# Designing a minibinder against a YchJ-like protein

The target is the YchJ-like middle NTF2-like domain-containing protein from Gammaproteobacteria.

Target sequence: MNNVFCPCGSDKPYTNCCEPFIKKTQKPDTAEQLMRSRFSAFCLKKYPYLVDTHHPSLHEANELNHLEKSNNKTHWVKLTIHQTAQGDKKDRHGQVKFSALFNDHDQFFVLHETSRFIQENGQWFYLDGNASIKNAEYQLKRNGPCWCGSGKKFKHCHLS

Starting binder sequence: GEAERLIRLIREQVERVREKLRGWPEEDREAFERAMRELERAMEEKRRRPNEEIVEILRKILEQLELFVDSEGVLLYLFLRAMRNQTRRLERQ

Here is the predicted structure of the unmutated complex.
Amino acid sequence: MNNVFCPCGSDKPYTNCCEPFIKKTQKPDTAEQLMRSRFSAFCLKKYPYLVDTHHPSLHEANELNHLEKSNNKTHWVKLTIHQTAQGDKKDRHGQVKFSALFNDHDQFFVLHETSRFIQENGQWFYLDGNASIKNAEYQLKRNGPCWCGSGKKFKHCHLS
Amino acid sequence: GEAERLIRLIREQVERVREKLRGWPEEDREAFERAMRELERAMEEKRRRPNEEIVEILRKILEQLELFVDSEGVLLYLFLRAMRNQTRRLERQ
Repeated sequence: MNNVFCPCGSDKPYTNCCEPFIKKTQKPDTAEQLMRSRFSAFCLKKYPYLVDTHHPSLHEANELNHLEKSNNKTHWVKLTIHQTAQGDKKDRHGQVKFSALFNDHDQFFVLHETSRFIQENGQWFYLDGNASIKNAEYQLKRNGPCWCGSGKKFKHCHLS
Repeated sequence: GEAERLIRLIREQVERVREKLRGWPEEDREAFERAMRELERAMEEKRRRPNEEIVEILRKILEQLELFVDSEGVLLYLFLRAMRNQTRRLERQ
């Protein structure tokens, strides 16, 4: 009954896509799966998962607290995967190029990033990426679904 | 050259961001200053032998600083992550 589509945009139910990874009942097999699950974790505010999947050599002091403070006000709208390089089950390294649309303080932005990933002992980790942020124009039809994923029409949810 | 011009502009925008952050929590201001010290070190190291990749990275850095200065809604965390990523790209050149 709660077959909500995964926030990562895979068109699969969350329970059959990113949830097993976030709940740690399964490990991502590919860099793309890890990327999708990390995006879902940002959407669902699962900050321990984001720290756990960020390579330990790159952890920052108070990383969990910084994620919580900064991301609580951010609404992640849409992930678009543009390209991958390596990152298959047997690869040691992977890259994922993506764009992530988000809203903050009633303004839309897009994060563009080519993220690097590494697999160690059968577990994929996010390393870092070439990232930039730009202003975004995001136009919705009044009668179409709202950007927030509530299932309400835009005119009945966030149209101002 | 172009790299030195961009570095000057970047320094100007860093000061504008520093001013924007007055009154913010000390933790946030300290995170910004750490990131800017890393950036300054990388810029000084790379200014001696600039190439097209270095110039392009500096342009992206300037663009991100300008976005943050001119925007009310961009999160400090995302801004600093973008800046550190560009600094690491610069260091690798």

Nothing here was measured: every structure and every effect on binding is a model's prediction.

## Glu27→Asp/Arg81→Met

Q: What happens if we shorten an acid in the binder's helix 2 and remove a positive charge from helix 4?

A: Glu27→Asp/Arg81→Met leaves predicted binding about the same. Binder residue 27 loses its hydrogen bond and packing with target His66 and its salt bridge to Lys69, while residue 81 gives up a salt bridge to target Glu113. New contacts with target Glu60, Asp128 and Asn130 may compensate. The starting design remains the current lead.

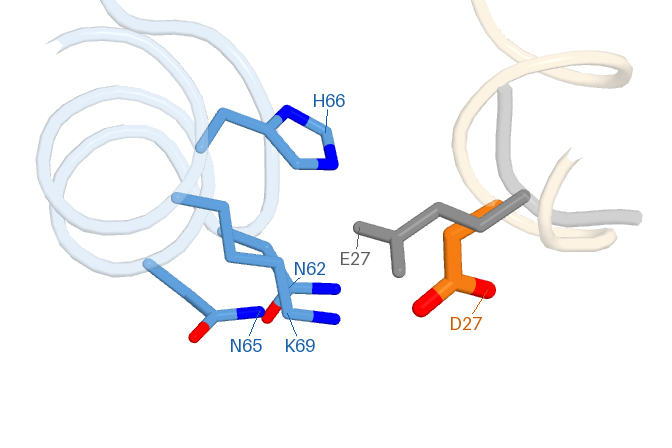
Glu27→Asp beside target Asn62, Asn65, His66 and Lys69, with the old side chain gray, the new one orange and target residues blue. Only one of the repeated predictions is pictured each time, with dashes for its possible hydrogen bonds; some don't hold up in repeat predictions, and the text doesn't count them.

## Glu27→Lys/Glu63→Val

Q: Suppose we reverse the charge at binder position 27 and replace an acid in helix 3 with valine?

A: Glu27→Lys/Glu63→Val gives a poorer predicted binder, which the model cannot place reliably. Lysine puts a positive charge where glutamate paired with target Lys69, so repulsion is plausible. The binder's Glu63 had no stable target contact, but its mutation may also contribute.

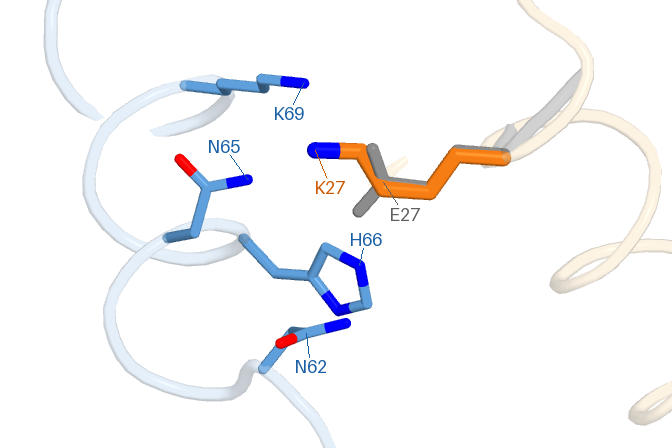
Glu27→Lys, overlaid on the earlier design's pose, near target His66 and Lys69.

## Leu75→Pro/Arg84→Met

Q: What about proline in the binder loop before helix 4, together with methionine in that helix?

A: The predicted effect of Leu75→Pro/Arg84→Met is positive, and this design becomes the current lead. Leucine lay against target Ser70, whereas proline meets Phe102, and binder Glu72 gains packing and a backbone hydrogen bond with target His105. Proline restricts the backbone and may hold the loop in a suitable shape. Position 84, meanwhile, loses its salt bridge to target Glu60.

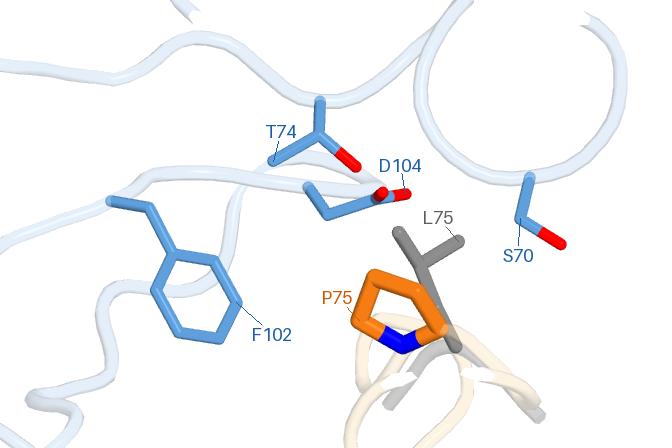
Leu75→Pro with target Ser70, Thr74, Phe102 and Asp104.

## Gln64→Tyr/Val74→Tyr

Q: How does the binder respond to two tyrosines, one in helix 3 and one in the loop?

A: Gln64→Tyr/Val74→Tyr is strongly disfavored by the calculation, and no dependable complex emerges. In the current lead, Gln64 rests on target Ser132 and hydrogen-bonds to the backbone of Ile133, while binder Val74 sits against target Phe109. The rings may be too bulky, though we cannot tell which matters more.

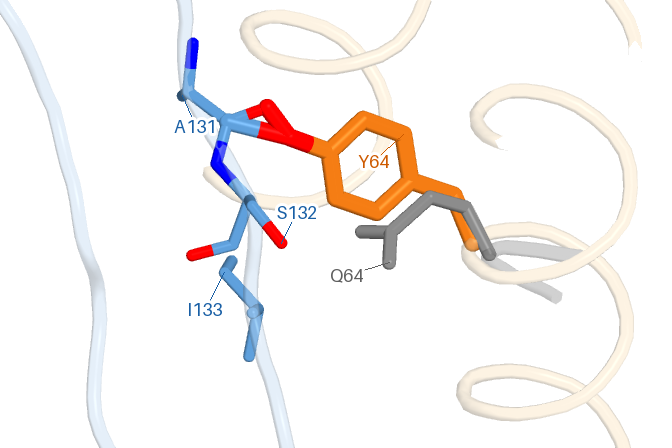
Gln64→Tyr alongside target Ala131, Ser132 and Ile133.

## Gly73→Lys/Arg88→Gln

Q: What if the loop's glycine becomes lysine and an arginine in helix 4 becomes glutamine?

A: With Gly73→Lys/Arg88→Gln, the design is predicted to bind far more weakly, and its placement is uncertain. Binder Gly73 skims target Phe102, Asp104, His105, Gln107 and Phe109, where a long side chain may not fit. Binder Arg88 only grazes target Asp128, but losing its charge could matter too.

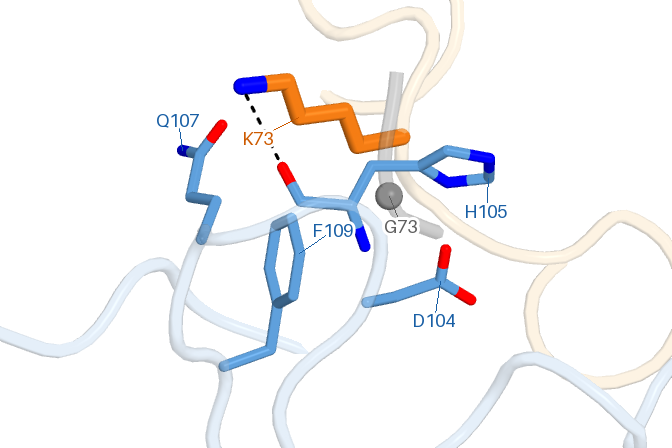
Gly73→Lys among target Asp104, His105, Gln107 and Phe109.

## Tyr77→Ser

Q: Early in helix 4, what follows from keeping a hydroxyl but dropping the ring?

A: Tyr77→Ser has a negative predicted effect. Tyrosine nestles among target Phe42, Leu67, Ser70 and Asn71, hydrogen-bonding to the last. Serine offers only a hydrogen bond to Ser70, and the binder's own Leu67 loses contact with target Phe109. A small polar group apparently cannot replace the ring's packing.

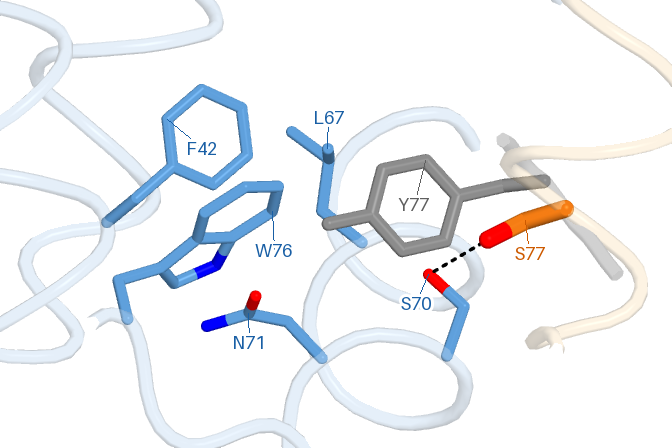
Tyr77→Ser with target Phe42, Leu67, Ser70, Asn71 and Trp76.

## Met84→Arg

Q: With Pro75 in place, what does returning arginine to position 84 in helix 4 do?

A: Met84→Arg yields a better predicted binder, our new current lead. Methionine had no lasting partner, whereas arginine lies against target Glu60 and forms a salt bridge with it. Contacts also appear with target Lys69, Ser70 and Ala131, though one with Asn130 goes. Only Leu75→Pro now separates this design from the start, so the earlier gain can be assigned to proline.

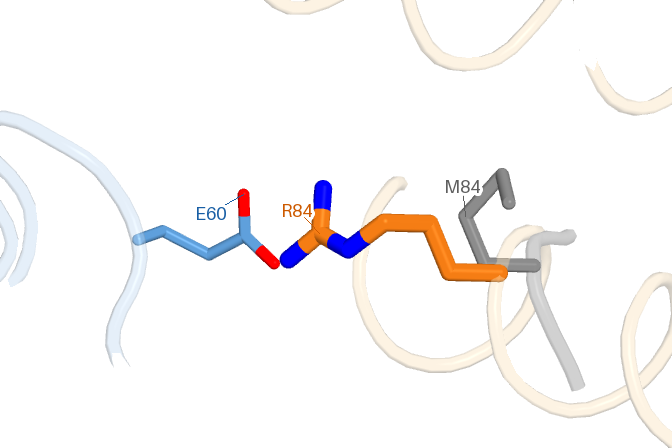
Met84→Arg next to target Glu60.

## Gly73→Phe/Asn85→Val

Q: How does an aromatic ring in the loop fare when paired with valine in helix 4?

A: The calculation heavily disfavors Gly73→Phe/Asn85→Val and finds no convincing bound arrangement. Phenylalanine may crowd the loop's approach to target His105 and Phe109. Valine's side chain cannot make the hydrogen bond that asparagine donates to the backbone of target Gly129. Either mutation could be responsible.

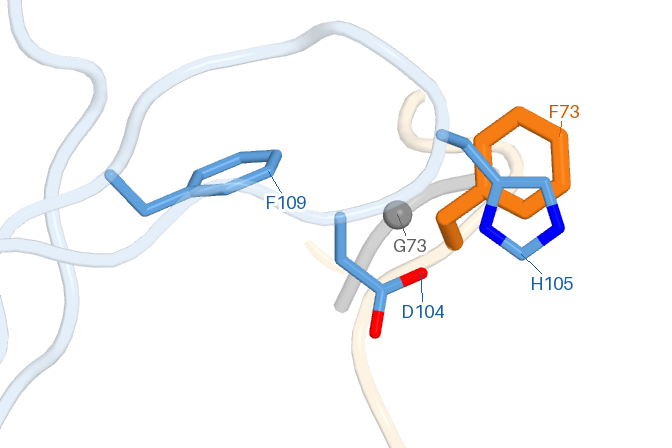
Gly73→Phe, overlaid on the earlier design's pose, near target Asp104, His105 and Phe109.

## Ser71→Asp/Arg89→Val

Q: What do you expect from adding an acid to the loop and trading an arginine late in helix 4 for valine?

A: Ser71→Asp/Arg89→Val makes a much poorer predicted binder, with no trustworthy docking geometry. Binder Ser71 lay against target Phe109, and binder Arg89 packed and hydrogen-bonded with target Asn130. Burying a charge beside a phenyl ring could be costly, as could losing the arginine's reach.

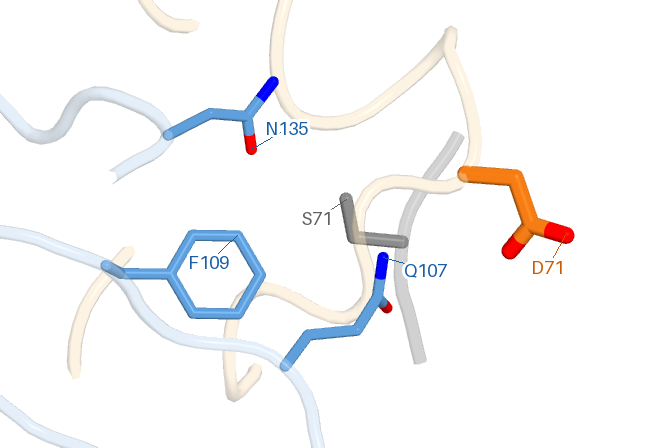
Ser71→Asp beside target Gln107, Phe109 and Asn135.

## Arg84→His

Q: How does histidine compare with arginine at binder position 84?

A: The predicted effect of Arg84→His is strongly negative. The salt bridge and packing with target Glu60 disappear, along with contacts elsewhere to target Ser70 and Ala131. Histidine is shorter and mostly neutral, and methionine is also uncharged, so this site seems to favor a long, positive side chain.

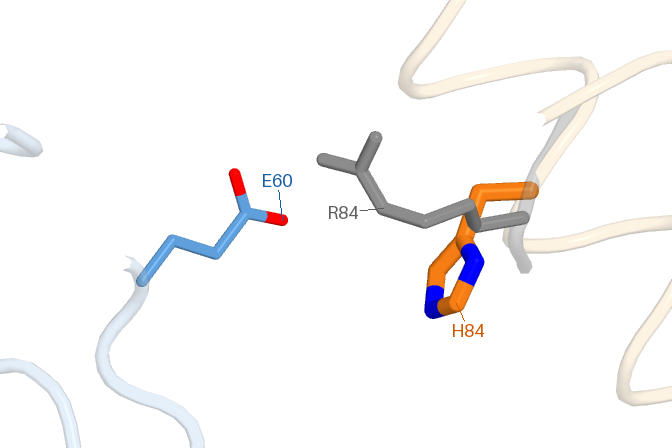
Arg84→His near target Glu60.

## Arg88→His

Q: And the same exchange one turn farther along helix 4?

A: The Arg88→His design is predicted to bind more weakly. In the current lead, Arg88 now forms a salt bridge with target Asp128, while histidine finds no consistent partner. Some packing against target Ala131 and Ile133 also goes. Length and charge again seem to matter opposite an acid.

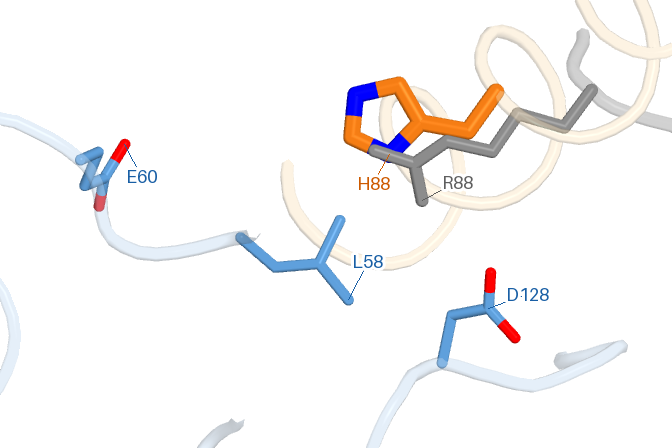
Arg88→His with target Leu58, Glu60 and Asp128.

## Phe79→Ile

Q: What comes of exchanging an aromatic side chain in helix 4 for a branched aliphatic one?

A: Phe79→Ile is disfavored by the calculation. Both residues merely brush target Ile133, so their direct contacts do not explain the result. Binder Tyr77, however, loses its packing with target Leu67 and its backbone hydrogen bond to Ser70. Perhaps the phenylalanine helps position the helix.

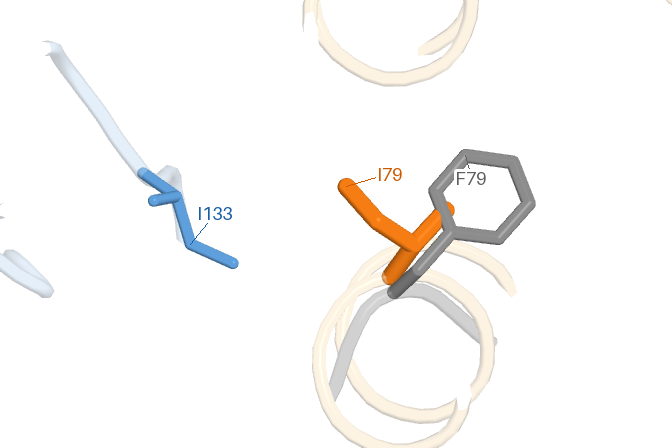
Phe79→Ile beside target Ile133.

## Tyr77→Leu

Q: Back at binder position 77, how does a medium-sized hydrophobic residue do?

A: Tyr77→Leu produces a poorer predicted binder. Leucine keeps the packing with target Leu67 and Ser70, retains the backbone hydrogen bond to Ser70, and adds contact with His66. These contacts do not account for the decline, but the serine and leucine designs together suggest a preference for the large ring.

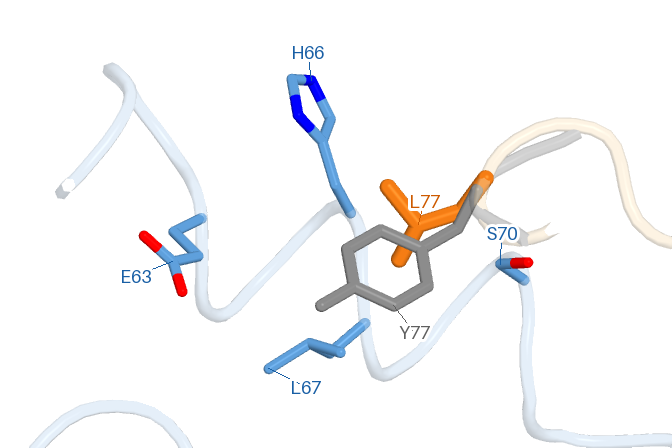
Tyr77→Leu among target Glu63, His66, Leu67 and Ser70.

## Glu72→Asp/Val74→Ile

Q: What if one loop side chain loses a carbon and another gains one?

A: For Glu72→Asp/Val74→Ile, the predicted effect is negative. Binder residue 72 loses its backbone hydrogen bond to target His105 and only lightly touches His105 and Gln107. Isoleucine keeps target Phe109 and also reaches Ile133, while helix 3 gains packing with target Ser132 and Lys134. The lost bond may outweigh these additions, but neither mutation is tested alone.

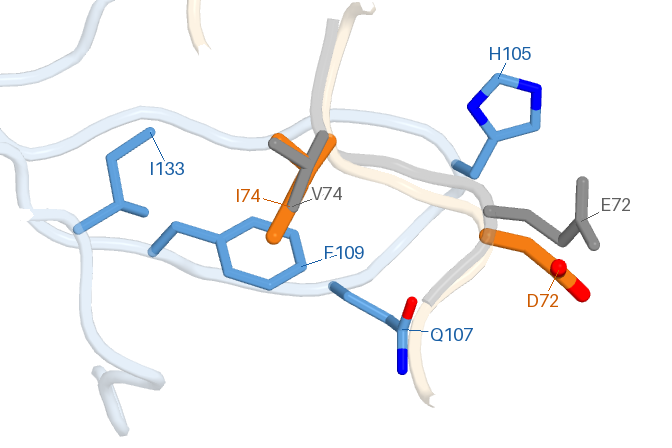
Glu72→Asp/Val74→Ile with target His105, Gln107, Phe109 and Ile133.

## Glu27→Asp

Q: What does shortening the acid in helix 2 do by itself?

A: With Glu27→Asp, the design is predicted to bind far more tightly and becomes the current lead. Both acids hydrogen-bond to target Asn65 and form a salt bridge with Lys69. Binder Tyr77 gains packing against target Phe42, but the contacts hardly explain so large a change. The same mutation made no net difference alongside Arg81→Met and without Pro75, so context appears to matter.

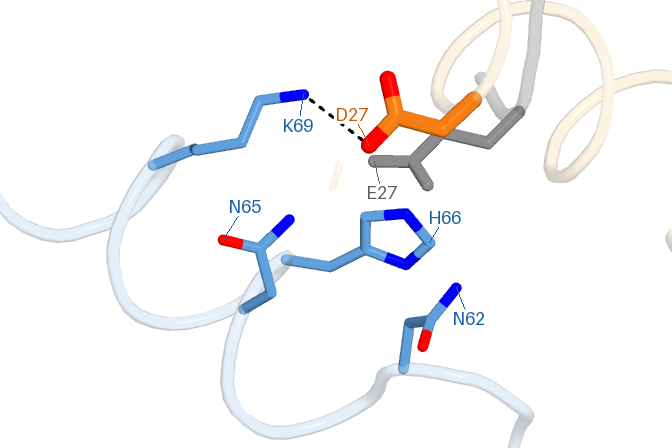
Glu27→Asp facing target Asn62, Asn65, His66 and Lys69.

## Arg81→Met/Asn85→Tyr

Q: What happens with methionine and tyrosine on neighboring turns of helix 4?

A: Arg81→Met/Asn85→Tyr is favored by the calculation, and both mutations enter the current lead. Methionine settles against target His54, giving up arginine's contacts with Glu113 and Tyr126 but removing a like charge near target Arg38. Tyrosine loses asparagine's hydrogen bond to target Tyr126 and extends the packing across Asp128 and Gly129 to Asn130. Elsewhere, binder Tyr77 trades target Phe42 for target Glu63. Reduced repulsion and broader packing could both contribute.

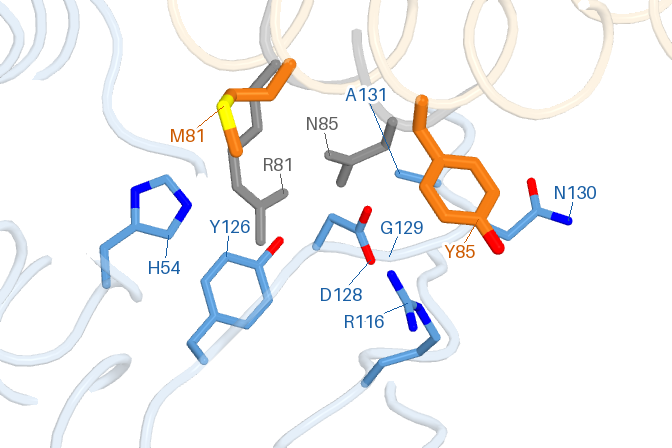
Arg81→Met/Asn85→Tyr near target His54, Tyr126, Asp128, Gly129 and Asn130.

## Tyr85→Val

Q: How does valine fare at binder position 85 as a single mutation?

A: Tyr85→Val has a large negative predicted effect, and the model no longer settles on a bound position. Valine probably cannot span target Asp128, Gly129 and Asn130 as the ring does. It also lacks asparagine's hydrogen-bonding group, and its branching close to the backbone suits helices poorly. Tyrosine stays.

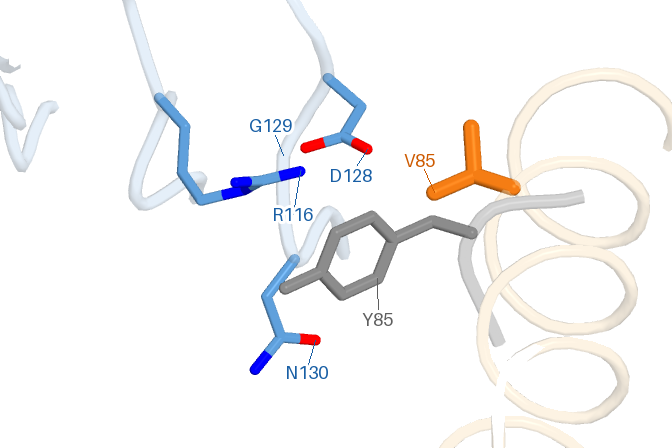
Tyr85→Val with target Arg116, Asp128, Gly129 and Asn130.

## Glu27→Asp/Leu75→Pro/Arg81→Met/Asn85→Tyr

The best design overall carries these four mutations. Its interface is confidently modelled, and it is predicted to bind far more tightly than the start.

Final sequence: GEAERLIRLIREQVERVREKLRGWPEDDREAFERAMRELERAMEEKRRRPNEEIVEILRKILEQLELFVDSEGVPLYLFLMAMRYQTRRLERQ

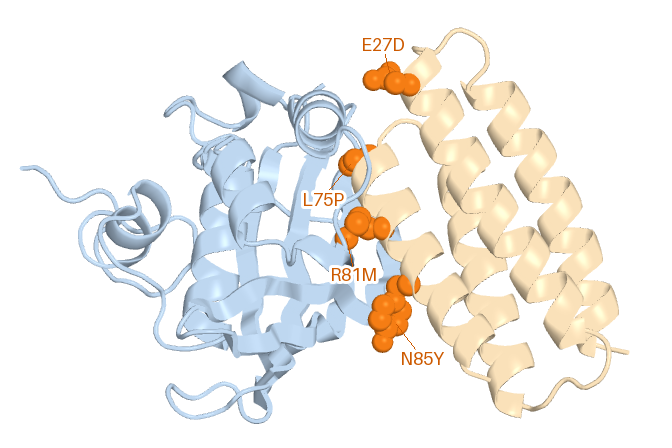
The whole final complex, with the target pale blue, the binder pale orange and side chains that differ from the start as orange spheres.

What, then, does this target want from a binder? The predictions favor complementary charges: aspartate at binder position 27 for target Lys69, and arginines at 84 and 88 for target Glu60 and Asp128. Along helix 4, they favor tyrosine at 77 against the target helix bearing Leu67 and Ser70, and phenylalanine at 79. Methionine at 81 and tyrosine at 85 are favored as a pair, covering target His54 and the strand around Gly129.

In the binder loop, the calculation prefers Pro75 against target Phe102. The best design also keeps Ser71 and Val74 on target Phe109, Glu72 at target His105, glycine at 73, and Gln64 bonded to the backbone of target Ile133, though the evidence for these comes from paired mutations.

The predictions argue against histidine at binder position 84 or 88, smaller residues at 77 or 79, and valine at 85. More tentatively, they disfavor a positive charge at 27, an acid at 71, and added bulk at 64, 73 or 74.